# Substitutions in a nanobody against a SpoIIAA-like protein

The target was a SpoIIAA-like protein from Flavobacteriaceae, possibly a single domain of a longer chain.

Target sequence: MCVINKWESEGFIYEASGIVTTDEIIEATEAFYNVPEGFVPRYQIVNALKVEDIYYNPVELVNIAADDLAFSRKYPEMKIALIAKEGPVMDNMMKYLKISWAINNAWEFRVFSSLDAARDWLGLIPA

Starting nanobody (VHH): QVQLQESGGGLVQAGGSLRLSCAASGTLDGILMRGWYRQAPGKEREFVATILVNGRIVYADSVKGRFTISRDNAKNTVYLQMNSLKPEDTAVYYCAVLKLGGTVDMYWGQGTQVTVSS

The two are predicted to dock like this:
């Protein structure tokens, strides 16, 4: 339902809540691809802890993964933090990860259950 | 649950061509991508090319312009046309599918040897 995305000083954060549609995910992905002039992103955070459900088409996950792969040629050293509760949302993130690994995306992906753990992995949170 | 059979491998001189085939059988619903990977002696298995379920094609940089992946959906078969072969293309080539079931899983063929002599 509600999707918020914004650029931080070294990366991008996408925060969603409620029921999320594939169109909302595509819009956030397009915002991420629109990198500000002169900016070199180090990371993307996908915080889905408040997401209740995702209405998605598995073919569209494949399209997103393929678009991400093409984009990764510009920024090959990206770190992607995926954050969700155990359950259906986490399962969907794992599907995306398996697709991305199968098509040889070189980005470093990790899954977390908290924003703090993700930011610690990225070196963004004072320990 | 998915069976994959590669064919078409062999010995070829550098600059030559080979065409690999991969026929799929068994339970074929939920396929997200079909592709080719290879493993050279002493190396890890590496990505070569895929066709995604929506028809998009992805190639490894090392094979772009030389290899072409295609499919025949009526025969449940994927092909890899390999042109301008180099000794560094020598490897066992594996057909693979990524399939959506309860989870997303990769299924592999037995492999077919490609040897490129200089």
């Amino acid at each position: 339902m509600c999707v918020i995305n914004k650029w931080e000083s070294e990366g991008f954060i996408y925060e969603a809540s409620g029921i999320v549609t594939t169109d909302e995910i595509i819009e956030a992905t397009e915002a991420f691809y629109n990198v500000p002039e002169g900016f070199v992103p180090r990371y993307q955070i996908v915080n889905a802890l408040k997401v209740e459900d995702i209405y998605y088409n598995p073919v569209e996950l494949v399209n997103i993964a393929a678009d991400d792969l093409a984009f990764s040629r510009k920024y090959p050293e990206m770190k992607i933090a995926l954050i969700a509760k155990e359950g259906p949302v986490m399962d969907n993130m794992m599907k995306y990860l398996k697709i991305s690994w199968a098509i040889n995306n070189a980005w470093e992906f990790r899954v977390f259950s908290s924003l703090d753990a993700a930011r610690d992995w990225l070196g963004l949170i004072p320990a | 649950q998915v069976q994959l059979q590669e064919s078409g491998g062999g010995l070829v001189q550098a600059g030559g061509s080979l065409r690999l085939s991969c026929a799929a059988s068994g339970t074929l619903d939920g396929i997200l991508m079909r592709g080719w990977y290879r493993q050279a002696p002493g190396k890890e298995r590496e990505f070569v090319a895929t066709i995604l379920v929506n028809g998009r094609i992805v190639y490894a940089d090392s094979v772009k312009g030389r290899f072409t992946i295609s499919r025949d959906n009526a025969k449940n078969t994927v092909y890899l046309q390999m042109n301008s072969l180099k000794p560094e293309d020598t490897a066992v080539y594996y057909c693979a599918v990524l399939k959506l079931g309860g989870t997303v899983d990769m299924y592999w063929g037995q492999g077919t040897q490609v040897t490129v002599s200089s």

The site was mostly helical. On the target, P58, V59, V62, A66, L69, I99, A102 and I103 offered nonpolar surface, alongside polar Y56, N63 and N104 and charged D67, R73, K95 and K98.

Nothing here was measured: every structure and outcome is a prediction. Residues are numbered sequentially along each chain, without an antibody numbering scheme. Each trial altered the incumbent, the best design so far, and was compared with it.

## Trial 1: L52→R + N54→K

With L52→R + N54→K in CDR2, predicted affinity fell sharply, and no reliable binding pose emerged. Binder L52 had rested against target V62, while N54 had hydrogen-bonded to target N63. Long, charged side chains may suit neither a nonpolar patch nor a short polar link, though their effects could not be separated.

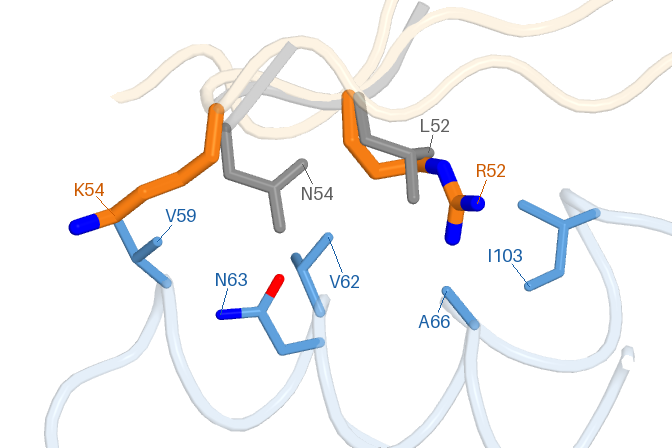
L52→R + N54→K laid onto the earlier pose near target V62 and N63, with old side chains gray, new ones orange and target residues blue. Only one of the repeated predictions is pictured each time, with dashes for its possible hydrogen bonds; the discussion ignores those that don't recur across predictions.

## Trial 2: M33→F + L100→F

The modelled interface deteriorated with M33→F + L100→F. In CDR1, F33 kept the methionine's contacts with target A102 and I103. In CDR3, F100 still touched target P58 but exchanged K95 for Y56. The rigid rings may have fitted less well than the flexible chains they replaced.

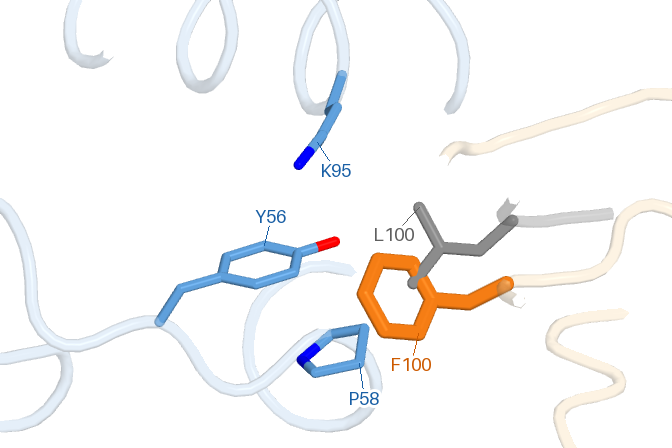
L100→F beside target Y56, P58 and K95.

## Trial 3: V104→W + M106→A

V104→W + M106→A, both in CDR3, gave what was expected to be a weaker binder. Tryptophan added packing against target I99 but lacked the valine's backbone hydrogen bond to K98, and A106 no longer reached target A102. Binder L32, M33 and F47 also lost contacts, although D61 gained packing on target R73. The bulky ring may have shifted the fit.

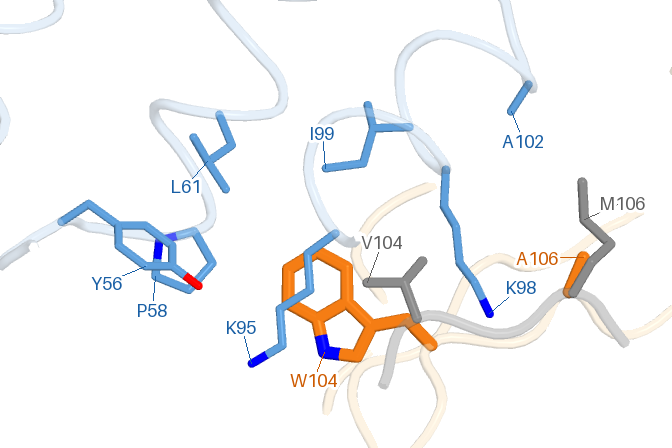
V104→W + M106→A near target K95, K98, I99 and A102.

## Trial 4: V58→M

Predicted affinity decreased with V58→M in CDR2. Valine had touched target L69, and methionine reached A66 and I103 as well, but binder M33 lost its contact with target A102. The longer chain may have gained its contacts at the expense of nearby packing.

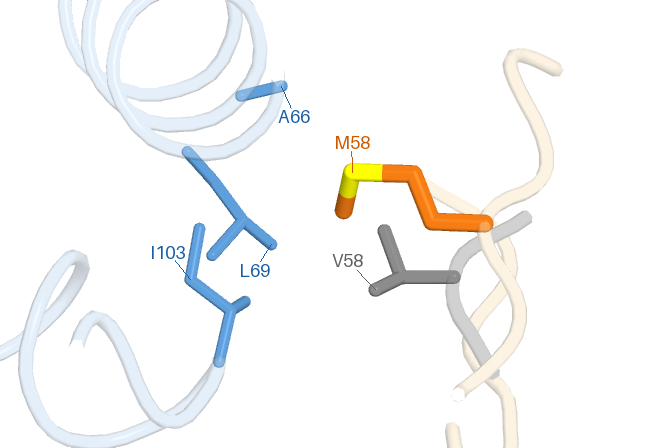
V58→M among target A66, L69 and I103.

## Trial 5: N54→H + R56→Y

N54→H + R56→Y made the modelled interface deteriorate severely, leaving the pose uncertain. Besides N54's bond to target N63, this pair put at stake a double role: R56 of CDR2 had lain against target A66 and formed a salt bridge with D67. Tyrosine can pack, but it cannot supply that positive charge.

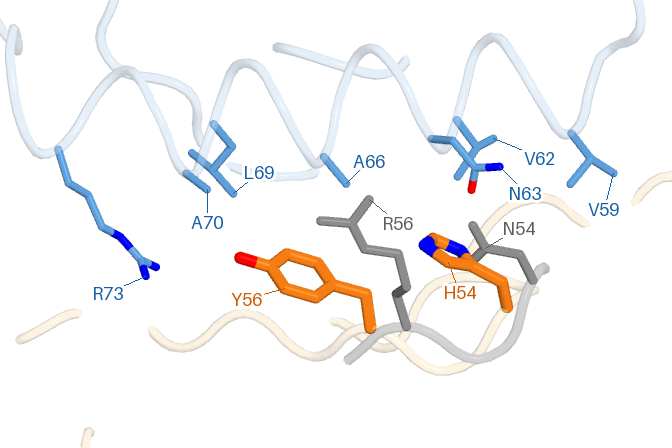
N54→H + R56→Y near target N63, A66 and L69.

## Trial 6: L32→I + L98→A

Predicted affinity fell after L32→I + L98→A. In CDR1, isoleucine preserved the leucine's contacts with target V62 and I99. In CDR3, A98 lost hold of target I99, and binder V104 lost its backbone bond to target K98. Shortening residue 98 was the likelier cause, though it was not tested alone.

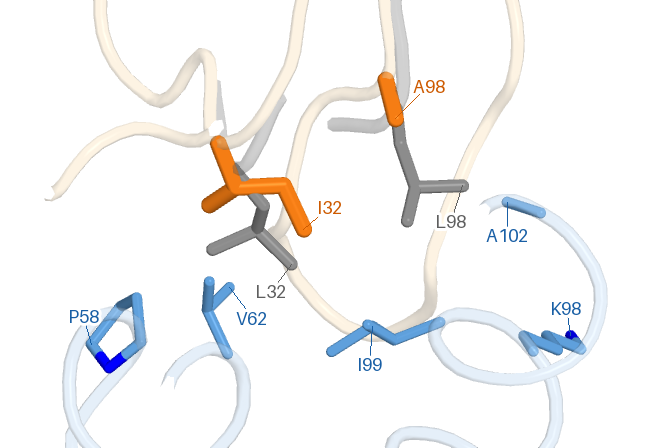
L32→I + L98→A near target V62, K98 and I99.

## Trial 7: T50→G + R56→Y

The design carrying T50→G + R56→Y was expected to be a much weaker binder and could not be placed with confidence. T50 of CDR2 had only grazed target I103, whereas tyrosine again removed the charge facing target D67. Glycine might also have loosened the strand.

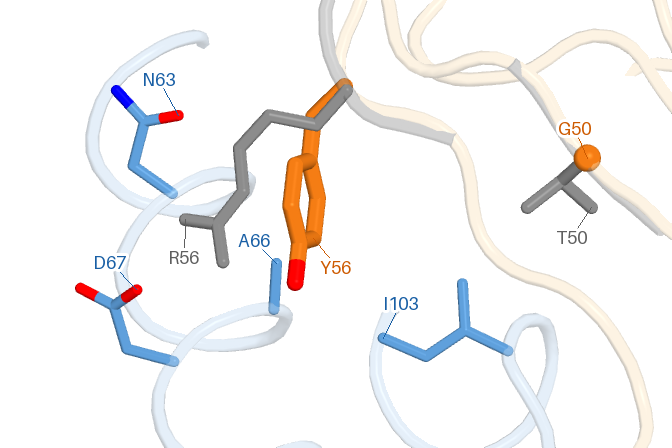
T50→G + R56→Y laid onto the earlier pose near target A66, D67 and I103.

## Trial 8: R56→P + L98→N

R56→P + L98→N brought a steep decrease in predicted affinity, with no dependable pose. Proline cannot pair with target D67 and restricts the backbone, while asparagine is a polar substitute for the leucine that had covered target I99. Either could have been costly.

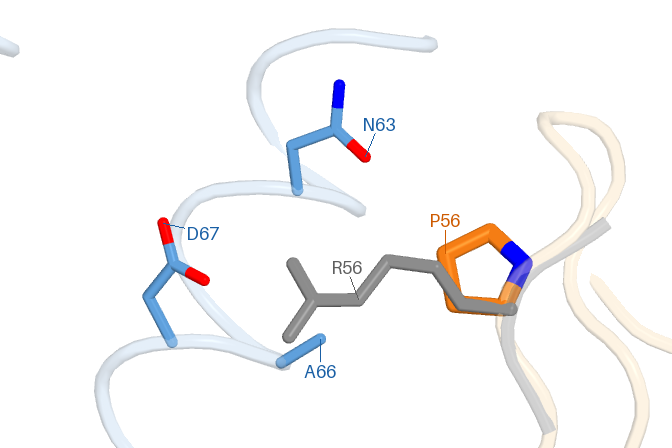
R56→P laid onto the earlier pose near target N63, A66 and D67.

## Trial 9: R56→N

With R56→N alone, predicted affinity fell sharply and the pose was again unresolved. Replacing this arginine was therefore enough to undermine the modelled complex. Asparagine can hydrogen-bond, but it probably lacked both the length to lie along target A66 and the charge to hold D67.

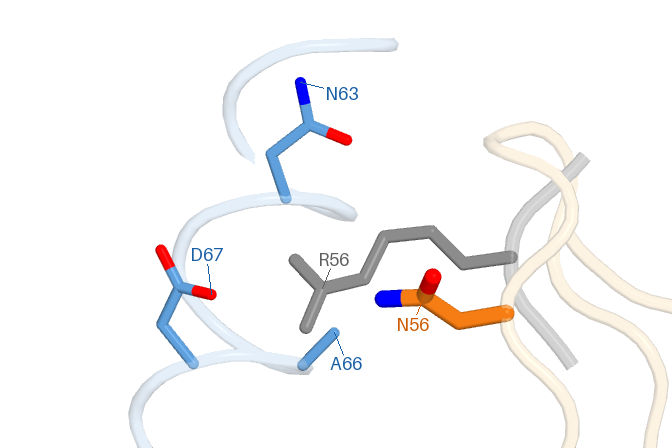
R56→N near target N63, A66 and D67.

## Trial 10: N54→F + D105→G

The modelled interface deteriorated under N54→F + D105→G. F54 packed against target V59, giving up the hydrogen bond to N63, and G105 in CDR3 lost the aspartate's marginal contact with target K98. Binder F47 left target N104, while D61 gained packing on R73. The new nonpolar contact may not have repaid the lost polar one.

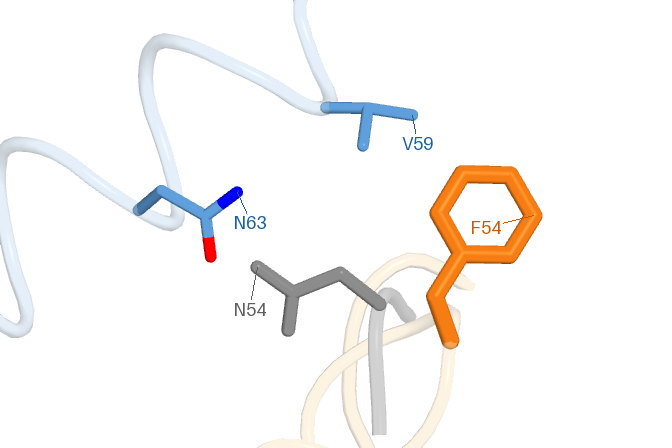
N54→F beside target V59 and N63.

## Trial 11: N54→L + R56→F

For N54→L + R56→F, predicted affinity decreased greatly, and no convincing pose was found. Neither nonpolar side chain could reproduce the bonds to target N63 and D67. Since replacing R56 alone had been as damaging, this said little about leucine at 54.

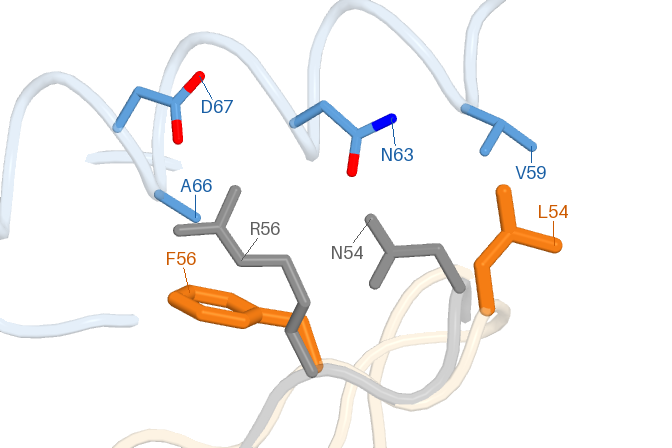
N54→L + R56→F laid onto the earlier pose near target N63, A66 and D67.

## Trial 12: D29→F + N54→S

Predicted affinity rose with D29→F + N54→S, and this design became the incumbent. Serine kept the hydrogen bond to target N63 with a smaller side chain. Residue 29, in CDR1, had no lasting target contact before or after. Binder D61 gained packing on target R73 and F47 lost N104, but both shifts had also occurred in poorer designs. The contacts did not explain the gain, and neither substitution could be credited alone.

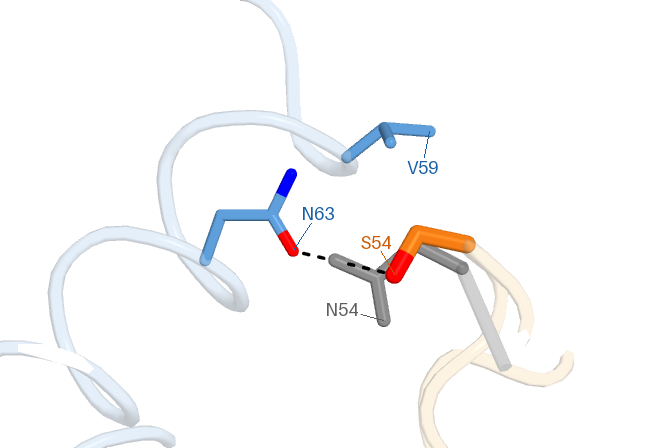
N54→S beside target V59 and N63.

## Trial 13: M33→F + M106→L

M33→F + M106→L was expected to yield a weaker binder than the new incumbent. There, M33 had touched target V62 as well as A102 and I103; phenylalanine lost V62, and L106 lost A102. Binder F47's contact with target I103 and S54's bond to N63 also disappeared. Methionine's flexibility may suit this surface, though F33 was never tried alone.

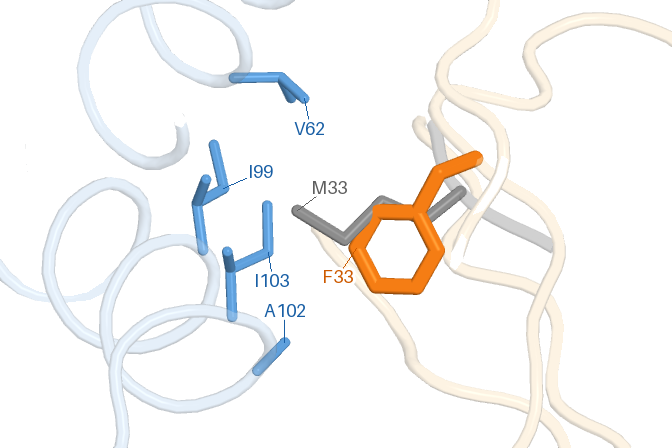
M33→F among target V62, I99, A102 and I103.

## Trial 14: L32→F + L52→E

L32→F + L52→E caused the modelled interface to deteriorate drastically, with no trustworthy pose. Both leucines had packed against target V62, and L32 against I99 too. The ring may have crowded this patch, and glutamate would have brought a charge onto nonpolar surface, echoing the earlier arginine at 52.

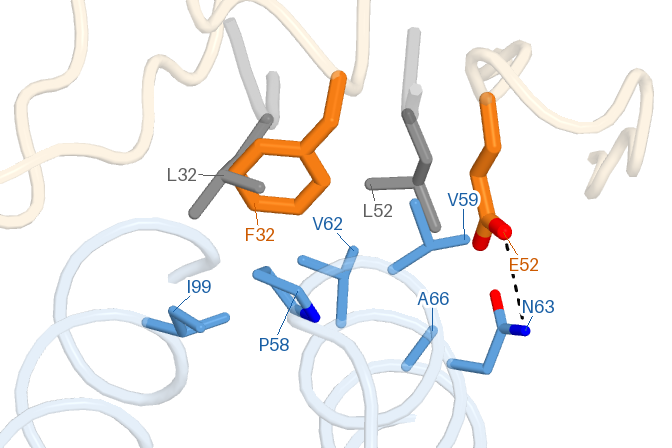
L32→F + L52→E laid onto the earlier pose near target V62 and I99.

## Trial 15: L100→D + G102→P

Predicted affinity increased with L100→D + G102→P, and both were carried forward. In the incumbent, L100 had packed only against target P58; aspartate instead hydrogen-bonded to target Y56 and formed a salt bridge with K95. Binder G101 gained a backbone bond to that lysine, and F47 regained target N104, while D61 lost its packing on R73. P102, like the glycine, only brushed K95 but may have stiffened CDR3. Charge pairing plausibly helped, although the two substitutions were not separated.

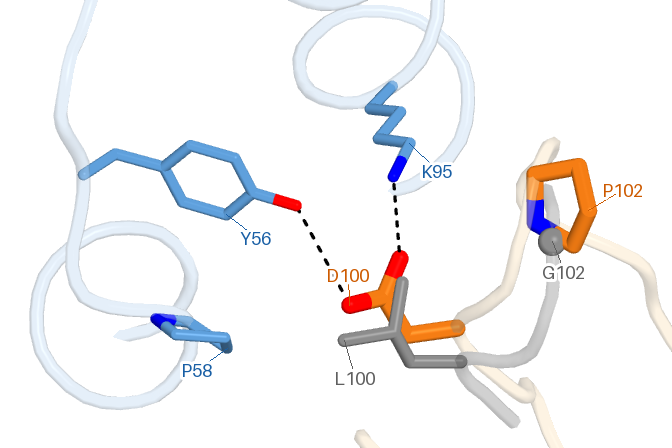
L100→D + G102→P near target Y56, P58 and K95.

## Trial 16: V104→D

The modelled interface improved with V104→D, which joined the incumbent. Like valine, aspartate packed against target K95 and K98 and kept the backbone bond to K98. Binder Y37, D61 and L98 gained packing on target A102, R73 and K98 respectively, while G101 lost its bond to K95. No new salt bridge appeared, but a compact, negative side chain probably suited the neighbouring lysines.

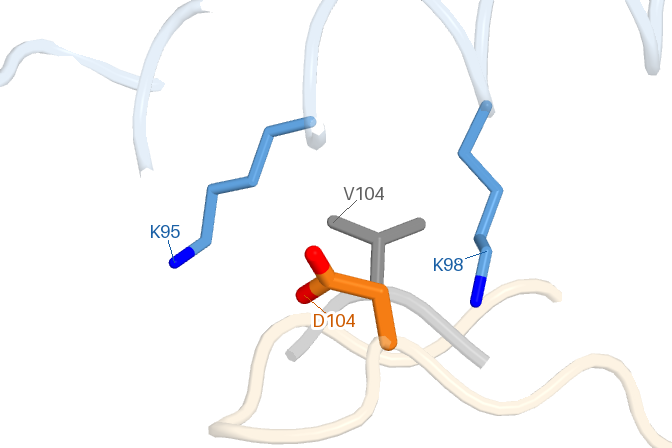
V104→D beside target K95 and K98.

## The best design

The best design carried D29→F + N54→S + L100→D + G102→P + V104→D and was expected to be a much stronger binder than the starting nanobody, with a confidently modelled interface.

Final sequence: QVQLQESGGGLVQAGGSLRLSCAASGTLFGILMRGWYRQAPGKEREFVATILVSGRIVYADSVKGRFTISRDNAKNTVYLQMNSLKPEDTAVYYCAVLKDGPTDDMYWGQGTQVTVSS

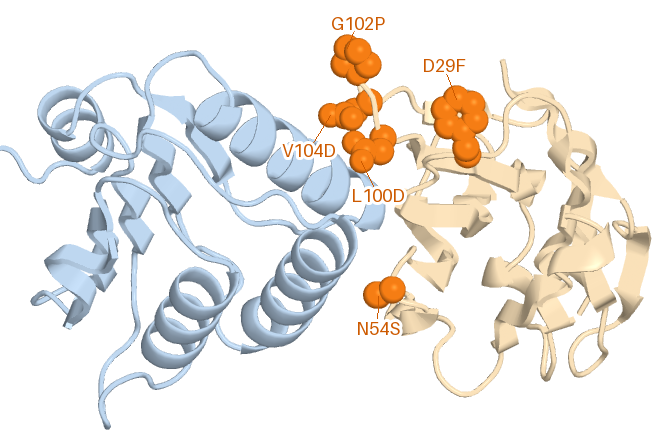
The final complex, with the target pale blue, the binder pale orange and the side chains that differ from the start as orange spheres.

## What the target wants from a binder

The predictions favored a nonpolar centre: binder L32, M33, L52, V53 and L98 covering target V59, V62, I99, A102 and I103. Framework residues supported it, with F47 on target I103 and N104, and Y37 hydrogen-bonded to the backbone of A102.

Around that centre, they favored matched polar groups. The clearest case was binder R56 against target D67, since every design replacing it lost a reliable pose. The best design also had a small hydrogen-bonding residue at 54 for target N63, D61 paired with target R73, and aspartates at 100 and 104 beside target K95 and K98. Backbone bonds from binder 103 and 104 held K98, and another from Y59 held R73.

The predictions disfavored replacing R56 and lengthening V58 to methionine. Less certainly, because the substitutions came in pairs, they argued against charge at 52, a short side chain at 98, and aromatic rings at 32, 33, 54, 100 or 104.